# Fitting an antibody to an Hsp20 family protein

The surface this antibody covers is a patch of strands and neighbouring loops on an Hsp20/alpha crystallin family protein from Synechococcales, mixing charged, polar and nonpolar side chains. All structures here are modelled, so every effect on binding is a prediction, not a measurement.

Target sequence: MLTLRSSSPFDLFDRIEQQLSQQLHSAERVPAAEVHETPEAYEVVLELPGVDKAAIEVKATERTLLISAERRSHRALPEPAAADAAPGEPTRETPVRSEKPRPPQQAPLLSEFRYGTWSRSFRFPVPIEREQLQAVYRDGLLTVTAPKANKVSSVTVKVEG

Starting antibody Fv: VH: QVQLVESGGGVVQPGRSLRLSCAASGFDFRTSFMHWVRQAPGKGLEWVAVILIGGGGTYSVDSVKGRFTISRDNSKNTLFLQMNSLRAEDTAVYYCAKELPTERDDGALDVWGQGTTVTVSS VL: QSVLTQPPSVSAAPGQKVTISCSGSSSNIGSDYMSWYQQLPGTAPKLLIYDNNKRQSGIPDRFSGSKSGTSTTLGITGLQTGDEADYYCGTYYYRNRGGVFGGGTKLTVL

Antibody residues carry the prefix HC (heavy chain) or LC (light chain), and residues without a prefix belong to the target. Numbering is sequential along each chain. Each step alters the template, meaning the best design so far.

## Step 1

Problem: Is this binder improved by phenylalanine in place of HC Tyr59?

Solution: It appears not; predicted binding is about the same, and the template stays. This CDR-H2 tyrosine only grazes Arg123, and phenylalanine makes no steady contact. In this pose, the hydroxyl seems to contribute little.

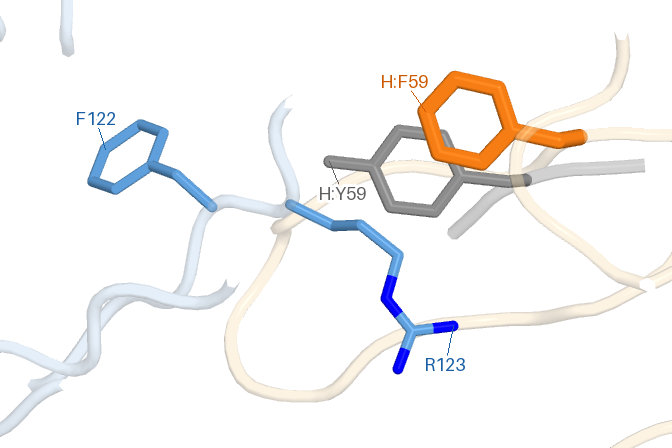
Phenylalanine in place of HC Tyr59 near Phe122 and Arg123, with the old side chain gray, the new one orange and the target's residues blue. Each close-up shows one of several predicted models, with close polar atoms joined by dashes; only those that persist from model to model count as bonds in the text.

## Step 2

Problem: Would the antibody bind better or worse with isoleucine in place of HC Leu52 and serine in place of LC Tyr92?

Solution: Far worse, by prediction. HC Leu52 in CDR-H2 rests against Ser121, Phe122 and Arg123, while LC Tyr92 in CDR-L3 lies against Arg63 and Arg123 and hydrogen-bonds to the Phe124 backbone. The variant cannot be placed reliably, so lost packing is only a plausible cause.

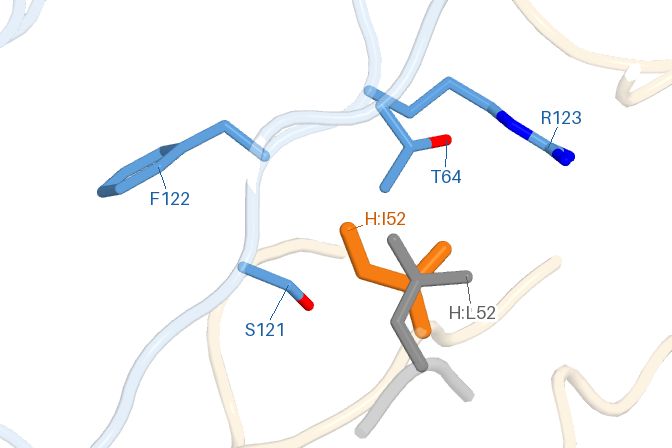
Isoleucine in place of HC Leu52, with Thr64, Ser121, Phe122 and Arg123.

## Step 3

Problem: How do aspartate in place of HC Leu52 and asparagine in place of HC Ile53 rate for binding?

Solution: Very harmful, the model predicts. The aspartate merely brushes Arg120 and Ser121, giving up leucine's packing. The asparagine hydrogen-bonds to the Ser121 backbone but lacks isoleucine's contact with Leu66, and the pose shifts. This polar pair probably covers the strand surface poorly.

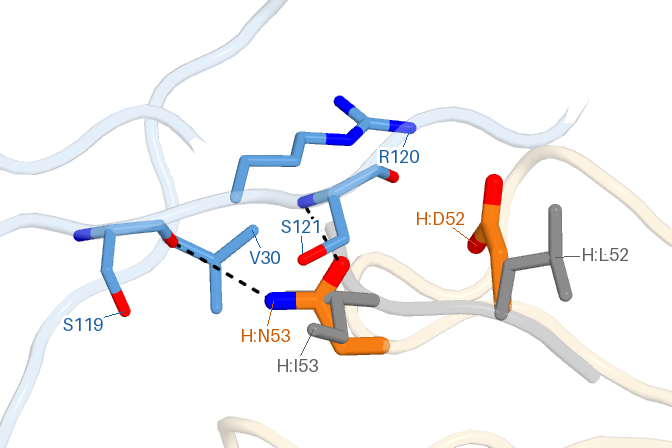
Aspartate and asparagine in place of HC Leu52 and HC Ile53 near Ser119, Arg120 and Ser121, with the old binder laid onto the new pose.

## Step 4

Problem: Do threonine in place of HC Asp105 and alanine in place of LC Tyr92 improve binding?

Solution: No, they make predicted binding far worse. HC Asp105 in CDR-H3 hydrogen-bonds to Thr61, Thr64 and the Arg63 backbone, and forms a salt bridge with Arg123. No trustworthy pose emerges for the variant, perhaps because these arginines lose the carboxylate and the tyrosine ring together.

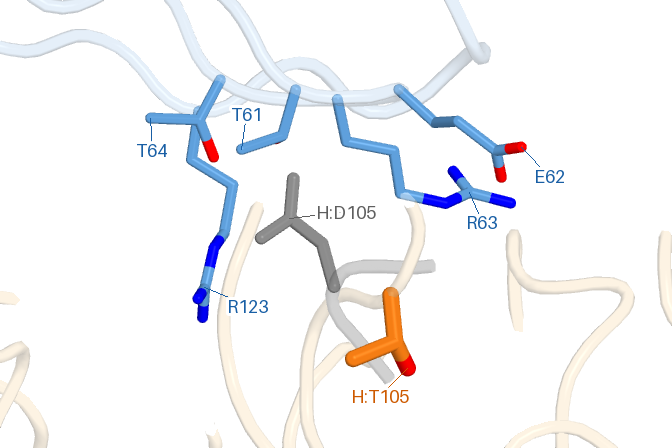
Threonine in place of HC Asp105, with Thr61, Arg63, Thr64 and Arg123.

## Step 5

Problem: Would histidine in place of HC Phe33 and alanine in place of HC Ile53 be worth keeping?

Solution: Yes, predicted binding improves, and both enter the template. In CDR-H1, phenylalanine's packing against Thr64 and Arg123 gives way to a light touch from histidine. Alanine keeps the backbone hydrogen bond to Ser121 but loses Leu66. Elsewhere, HC Asn74 engages Glu28, although HC Asp73 brings a like charge near it. These mixed contacts do not clearly explain the gain.

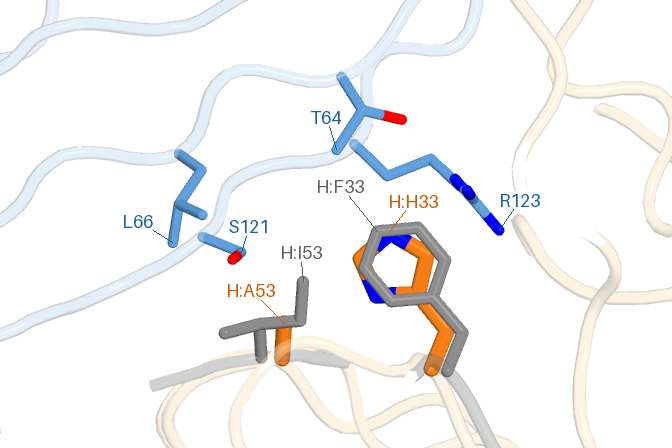
Histidine and alanine in place of HC Phe33 and HC Ile53, with Thr64, Leu66, Ser121 and Arg123.

## Step 6

Problem: Does the variant with tyrosine in place of HC Asp105 show enhanced affinity over the template?

Solution: No, predicted affinity is diminished. Tyrosine leans on Glu62, giving up aspartate's hydrogen bonds along Thr61 to Thr64 and its salt bridge with Arg123. A bulky neutral ring seems a poor substitute for a compact carboxylate among these hydrogen-bond donors.

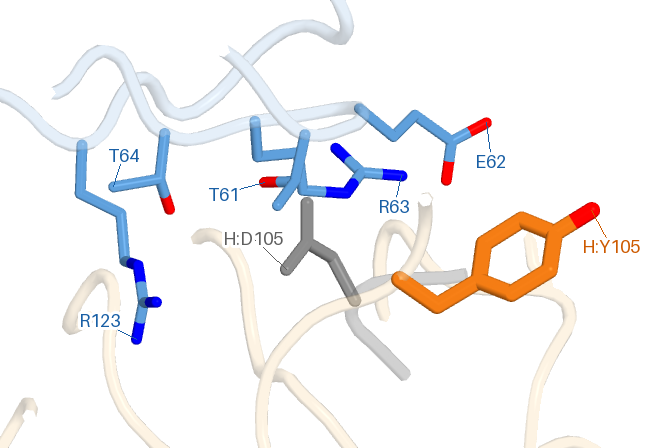
Tyrosine in place of HC Asp105, with Thr61 to Thr64 and Arg123.

## Step 7

Problem: Is the binder improved by serine in place of HC Asp105 and asparagine in place of LC Tyr33?

Solution: It appears not; predicted binding worsens. Serine only skims Thr61, and in CDR-L1 the asparagine, like the tyrosine, hardly meets Glu62. The pose shifts and HC Asp106 takes up contacts with Thr61 and Arg63, apparently without making up for the missing aspartate.

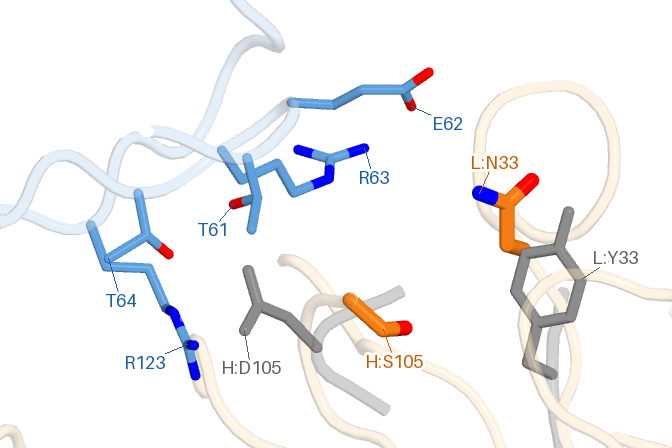
Serine and asparagine in place of HC Asp105 and LC Tyr33, with Thr61 to Thr64 and Arg123.

## Step 8

Problem: Would the antibody bind better or worse with glutamate in place of LC Tyr94?

Solution: Worse, according to the model. This CDR-L3 tyrosine sits against Pro125, which glutamate scarcely reaches. Aromatic rings pair well with proline, so that loss probably matters. LC Arg97 also leaves Pro125, and LC Tyr92 loses its hydrogen bond to the Phe124 backbone.

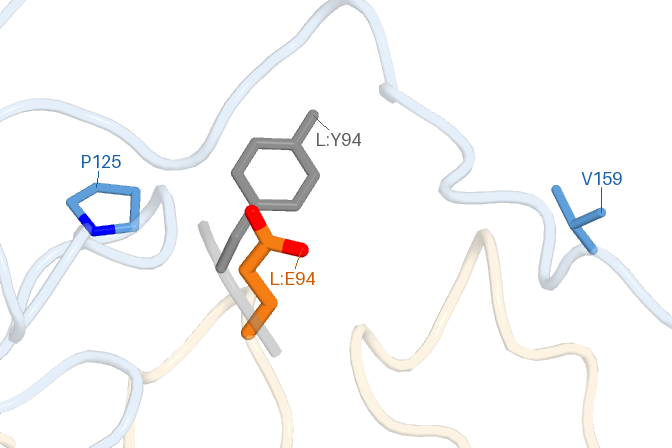
Glutamate in place of LC Tyr94, with Pro125 and Val159.

## Step 9

Problem: How do glutamine in place of HC Glu103 and tyrosine in place of HC Arg104 rate for binding?

Solution: Very harmful, by prediction. The original CDR-H3 residues form salt bridges with Arg130 and Glu62, respectively. Glutamine retains only the backbone pairing with Glu62, tyrosine just grazes Glu62 and Arg63, and the pose shifts. Lost charge pairing is the likely cause, though neither change is tested alone.

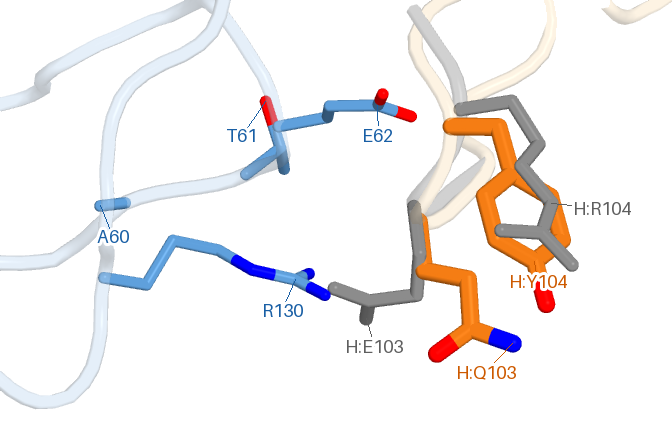
Glutamine and tyrosine in place of HC Glu103 and HC Arg104, with Thr61, Glu62 and Arg130.

## Step 10

Problem: Does serine in place of HC Thr102 improve binding to the target?

Solution: Yes, predicted binding improves, and serine joins the template. Either residue makes only glancing contact with Thr61, but HC Asp105 now also presses against Arg123. Removing a methyl group may let CDR-H3 settle more closely, although the serine's own contacts offer no explanation.

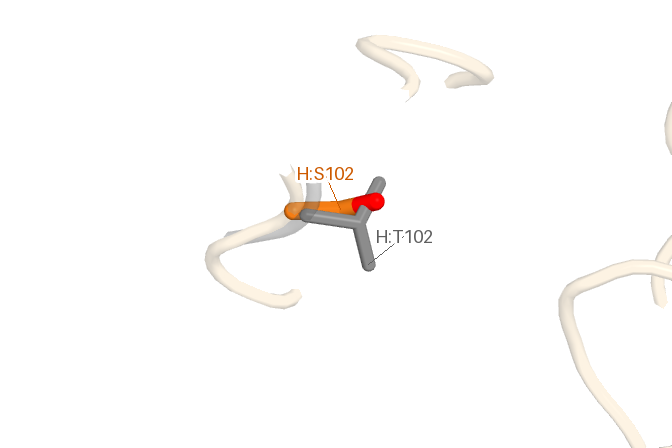
Serine in place of HC Thr102, with no target residue close enough to draw.

## Step 11

Problem: Would tyrosine in place of HC Leu52 and tryptophan in place of HC Glu103 be worth keeping?

Solution: No, predicted binding declines sharply. In the template, the leucine fits against Ser121 to Arg123 and the glutamate pairs with Arg130. The variant's position on the target is uncertain, so crowding by the larger rings and loss of the charge remain conjectures.

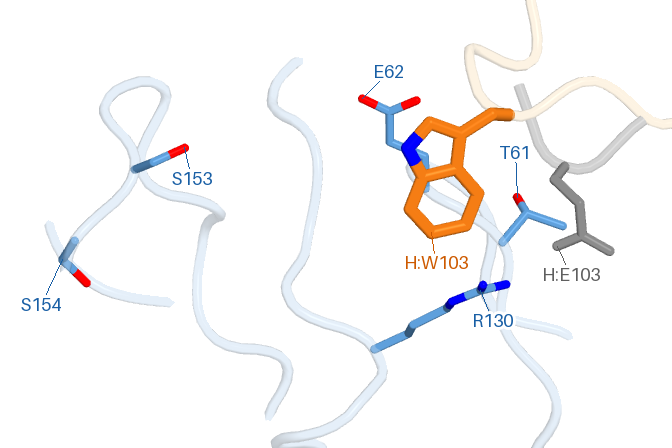
Tryptophan in place of HC Glu103, with Thr61, Glu62 and Arg130.

## Step 12

Problem: With HC Ser102 now present, does tyrosine in place of HC Asp105 enhance affinity over the template?

Solution: No, predicted affinity is greatly diminished. As in step 6, aspartate's hydrogen bonds and salt bridge are traded for contact with Glu62. HC Tyr59, which engages Arg123 in this template, also loses its hold, which may add to the cost.

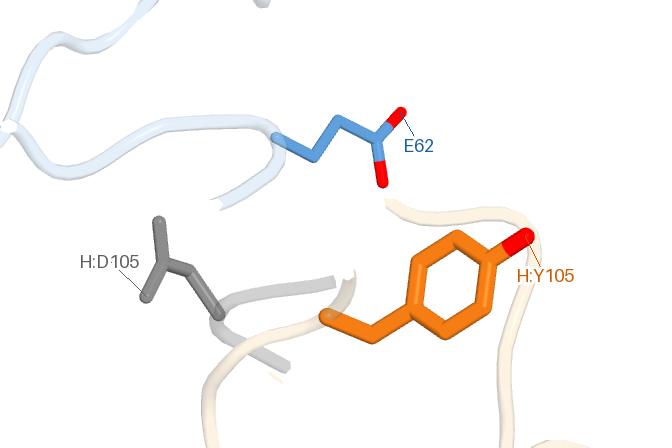
Tyrosine in place of HC Asp105 beside Glu62, with the old binder laid onto the new pose.

## Step 13

Problem: Is the binder improved by isoleucine in place of HC Ala53 and asparagine in place of LC Asp32?

Solution: It appears so; predicted binding improves, and both are carried forward. The restored isoleucine regains nonpolar contact with Leu66 and keeps the backbone bond to Ser121. In CDR-L1, asparagine hydrogen-bonds to Arg63, where aspartate has no steady partner, though Arg63 loses bonds to the backbones of HC Asp105 and LC Gly30. Either change could supply the benefit.

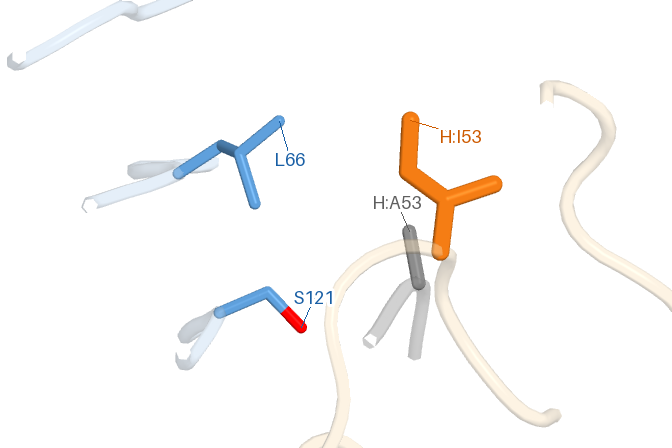
Isoleucine in place of HC Ala53, with Leu66 and Ser121.

## Step 14

Problem: Would the antibody bind better or worse with threonine in place of HC Tyr59?

Solution: Far worse, the model predicts. The tyrosine now lies against Arg123 and hydrogen-bonds to its backbone, whereas threonine makes no lasting contact. The pose shifts, and HC Gly54 and HC Gly55 lose bonds along Ser119 to Ser121. Since phenylalanine is tolerated in step 1, the ring's reach may be what counts, though that template makes different contacts.

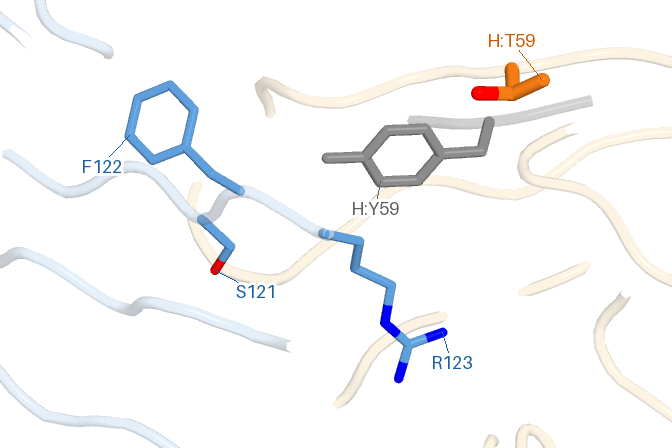
Threonine in place of HC Tyr59, with Ser121, Phe122 and Arg123.

## Step 15

Problem: How does aspartate in place of HC Gly55 rate for binding?

Solution: Very harmful, as computed. This CDR-H2 glycine pairs backbone to backbone with Ser121. Aspartate instead sits against the like-charged Glu28, and HC Gly54 loses its bonds to Ser119 and Arg120. Repulsion and an altered loop shape probably both contribute.

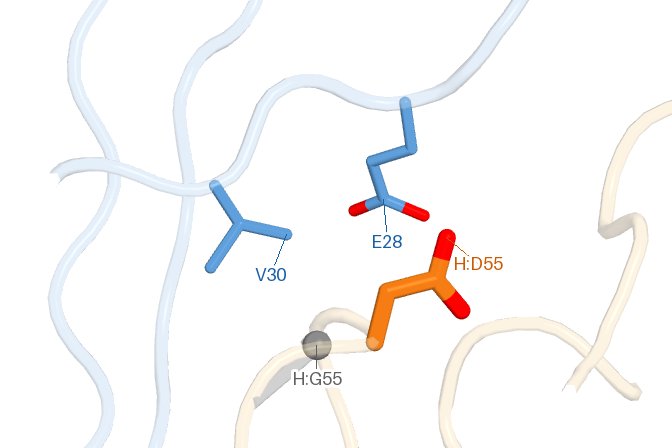
Aspartate in place of HC Gly55, with Glu28 and Val30.

## Step 16

Problem: Do serine in place of HC Gly54 and leucine in place of HC Gly55 improve binding?

Solution: No, they make predicted binding much worse. Serine hydrogen-bonds to the backbone of Ser119 to Ser121 and leucine meets Glu28, but the glycines' backbone pairing disappears, as does the bond from HC Ile53 to Ser121. No charge is added, which suggests that loop geometry itself matters.

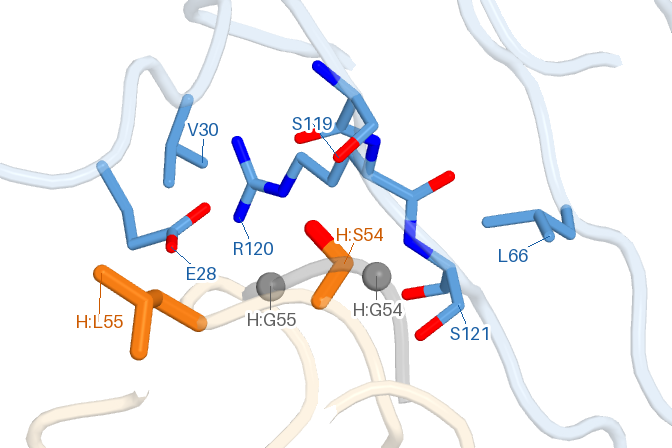
Serine and leucine in place of HC Gly54 and HC Gly55, with Glu28 and Ser119 to Ser121.

## Step 17

Problem: Would lysine in place of HC Gly54 and threonine in place of HC Gly55 be worth keeping?

Solution: No, predicted binding falls steeply. Lysine lies against Leu66, and threonine contacts Val30 and hydrogen-bonds to Ser119, yet backbone pairing with Arg120 and Ser121 is again lost. Glycine's flexibility and small size probably let the loop hug this strand.

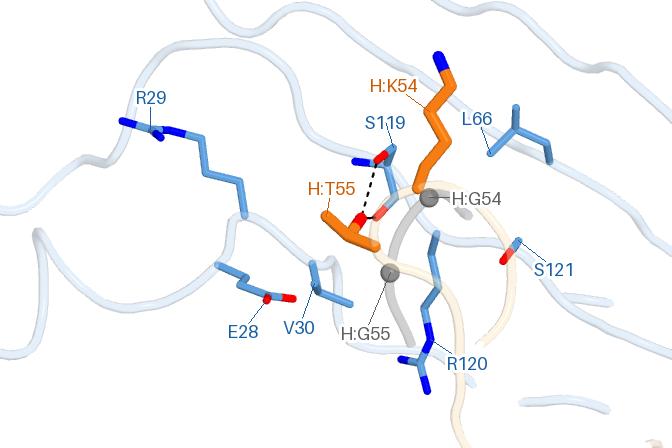
Lysine and threonine in place of HC Gly54 and HC Gly55, with Val30, Leu66 and Ser119 to Ser121.

## What this target wants from a binder

The best design is the template from step 13, predicted to bind far better than the start. It carries histidine in place of HC Phe33, serine in place of HC Thr102 and asparagine in place of LC Asp32.

Final antibody Fv: VH: QVQLVESGGGVVQPGRSLRLSCAASGFDFRTSHMHWVRQAPGKGLEWVAVILIGGGGTYSVDSVKGRFTISRDNSKNTLFLQMNSLRAEDTAVYYCAKELPSERDDGALDVWGQGTTVTVSS VL: QSVLTQPPSVSAAPGQKVTISCSGSSSNIGSNYMSWYQQLPGTAPKLLIYDNNKRQSGIPDRFSGSKSGTSTTLGITGLQTGDEADYYCGTYYYRNRGGVFGGGTKLTVL

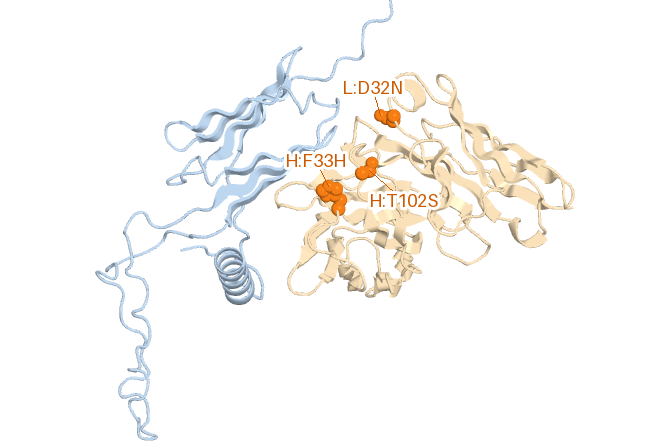
The final complex, with the target pale blue, the binder pale orange and side chains that differ from the start as orange spheres.

The predictions favor matched charges in CDR-H3. The clearest case is HC Asp105, a short acid that ties Thr61 to Thr64 together with Arg123. Beside it, HC Glu103 pairs with Arg130 and HC Arg104 with Glu62. HC Glu99 also bridges to Arg123 but is never varied.

Along Ser119 to Arg123, they favor HC Gly54 and HC Gly55 for backbone pairing, an aromatic ring at HC position 59 and nonpolar HC Leu52. HC Ile53 covers Leu66, though alanine there also appears in an improved design. On the light chain, they favor aromatic LC Tyr92 against Arg63 and Arg123, and LC Tyr94 against Pro125. The evidence is less direct for HC positions 52, 53, 54, 103 and 104 and LC position 92, which change only in pairs.

The predictions argue against adding side chains to the glycines, neutralizing the salt bridges, removing engaged aromatic rings or placing an acid at HC position 55 beside Glu28. The predicted gains come from modest changes around this core that leave it intact.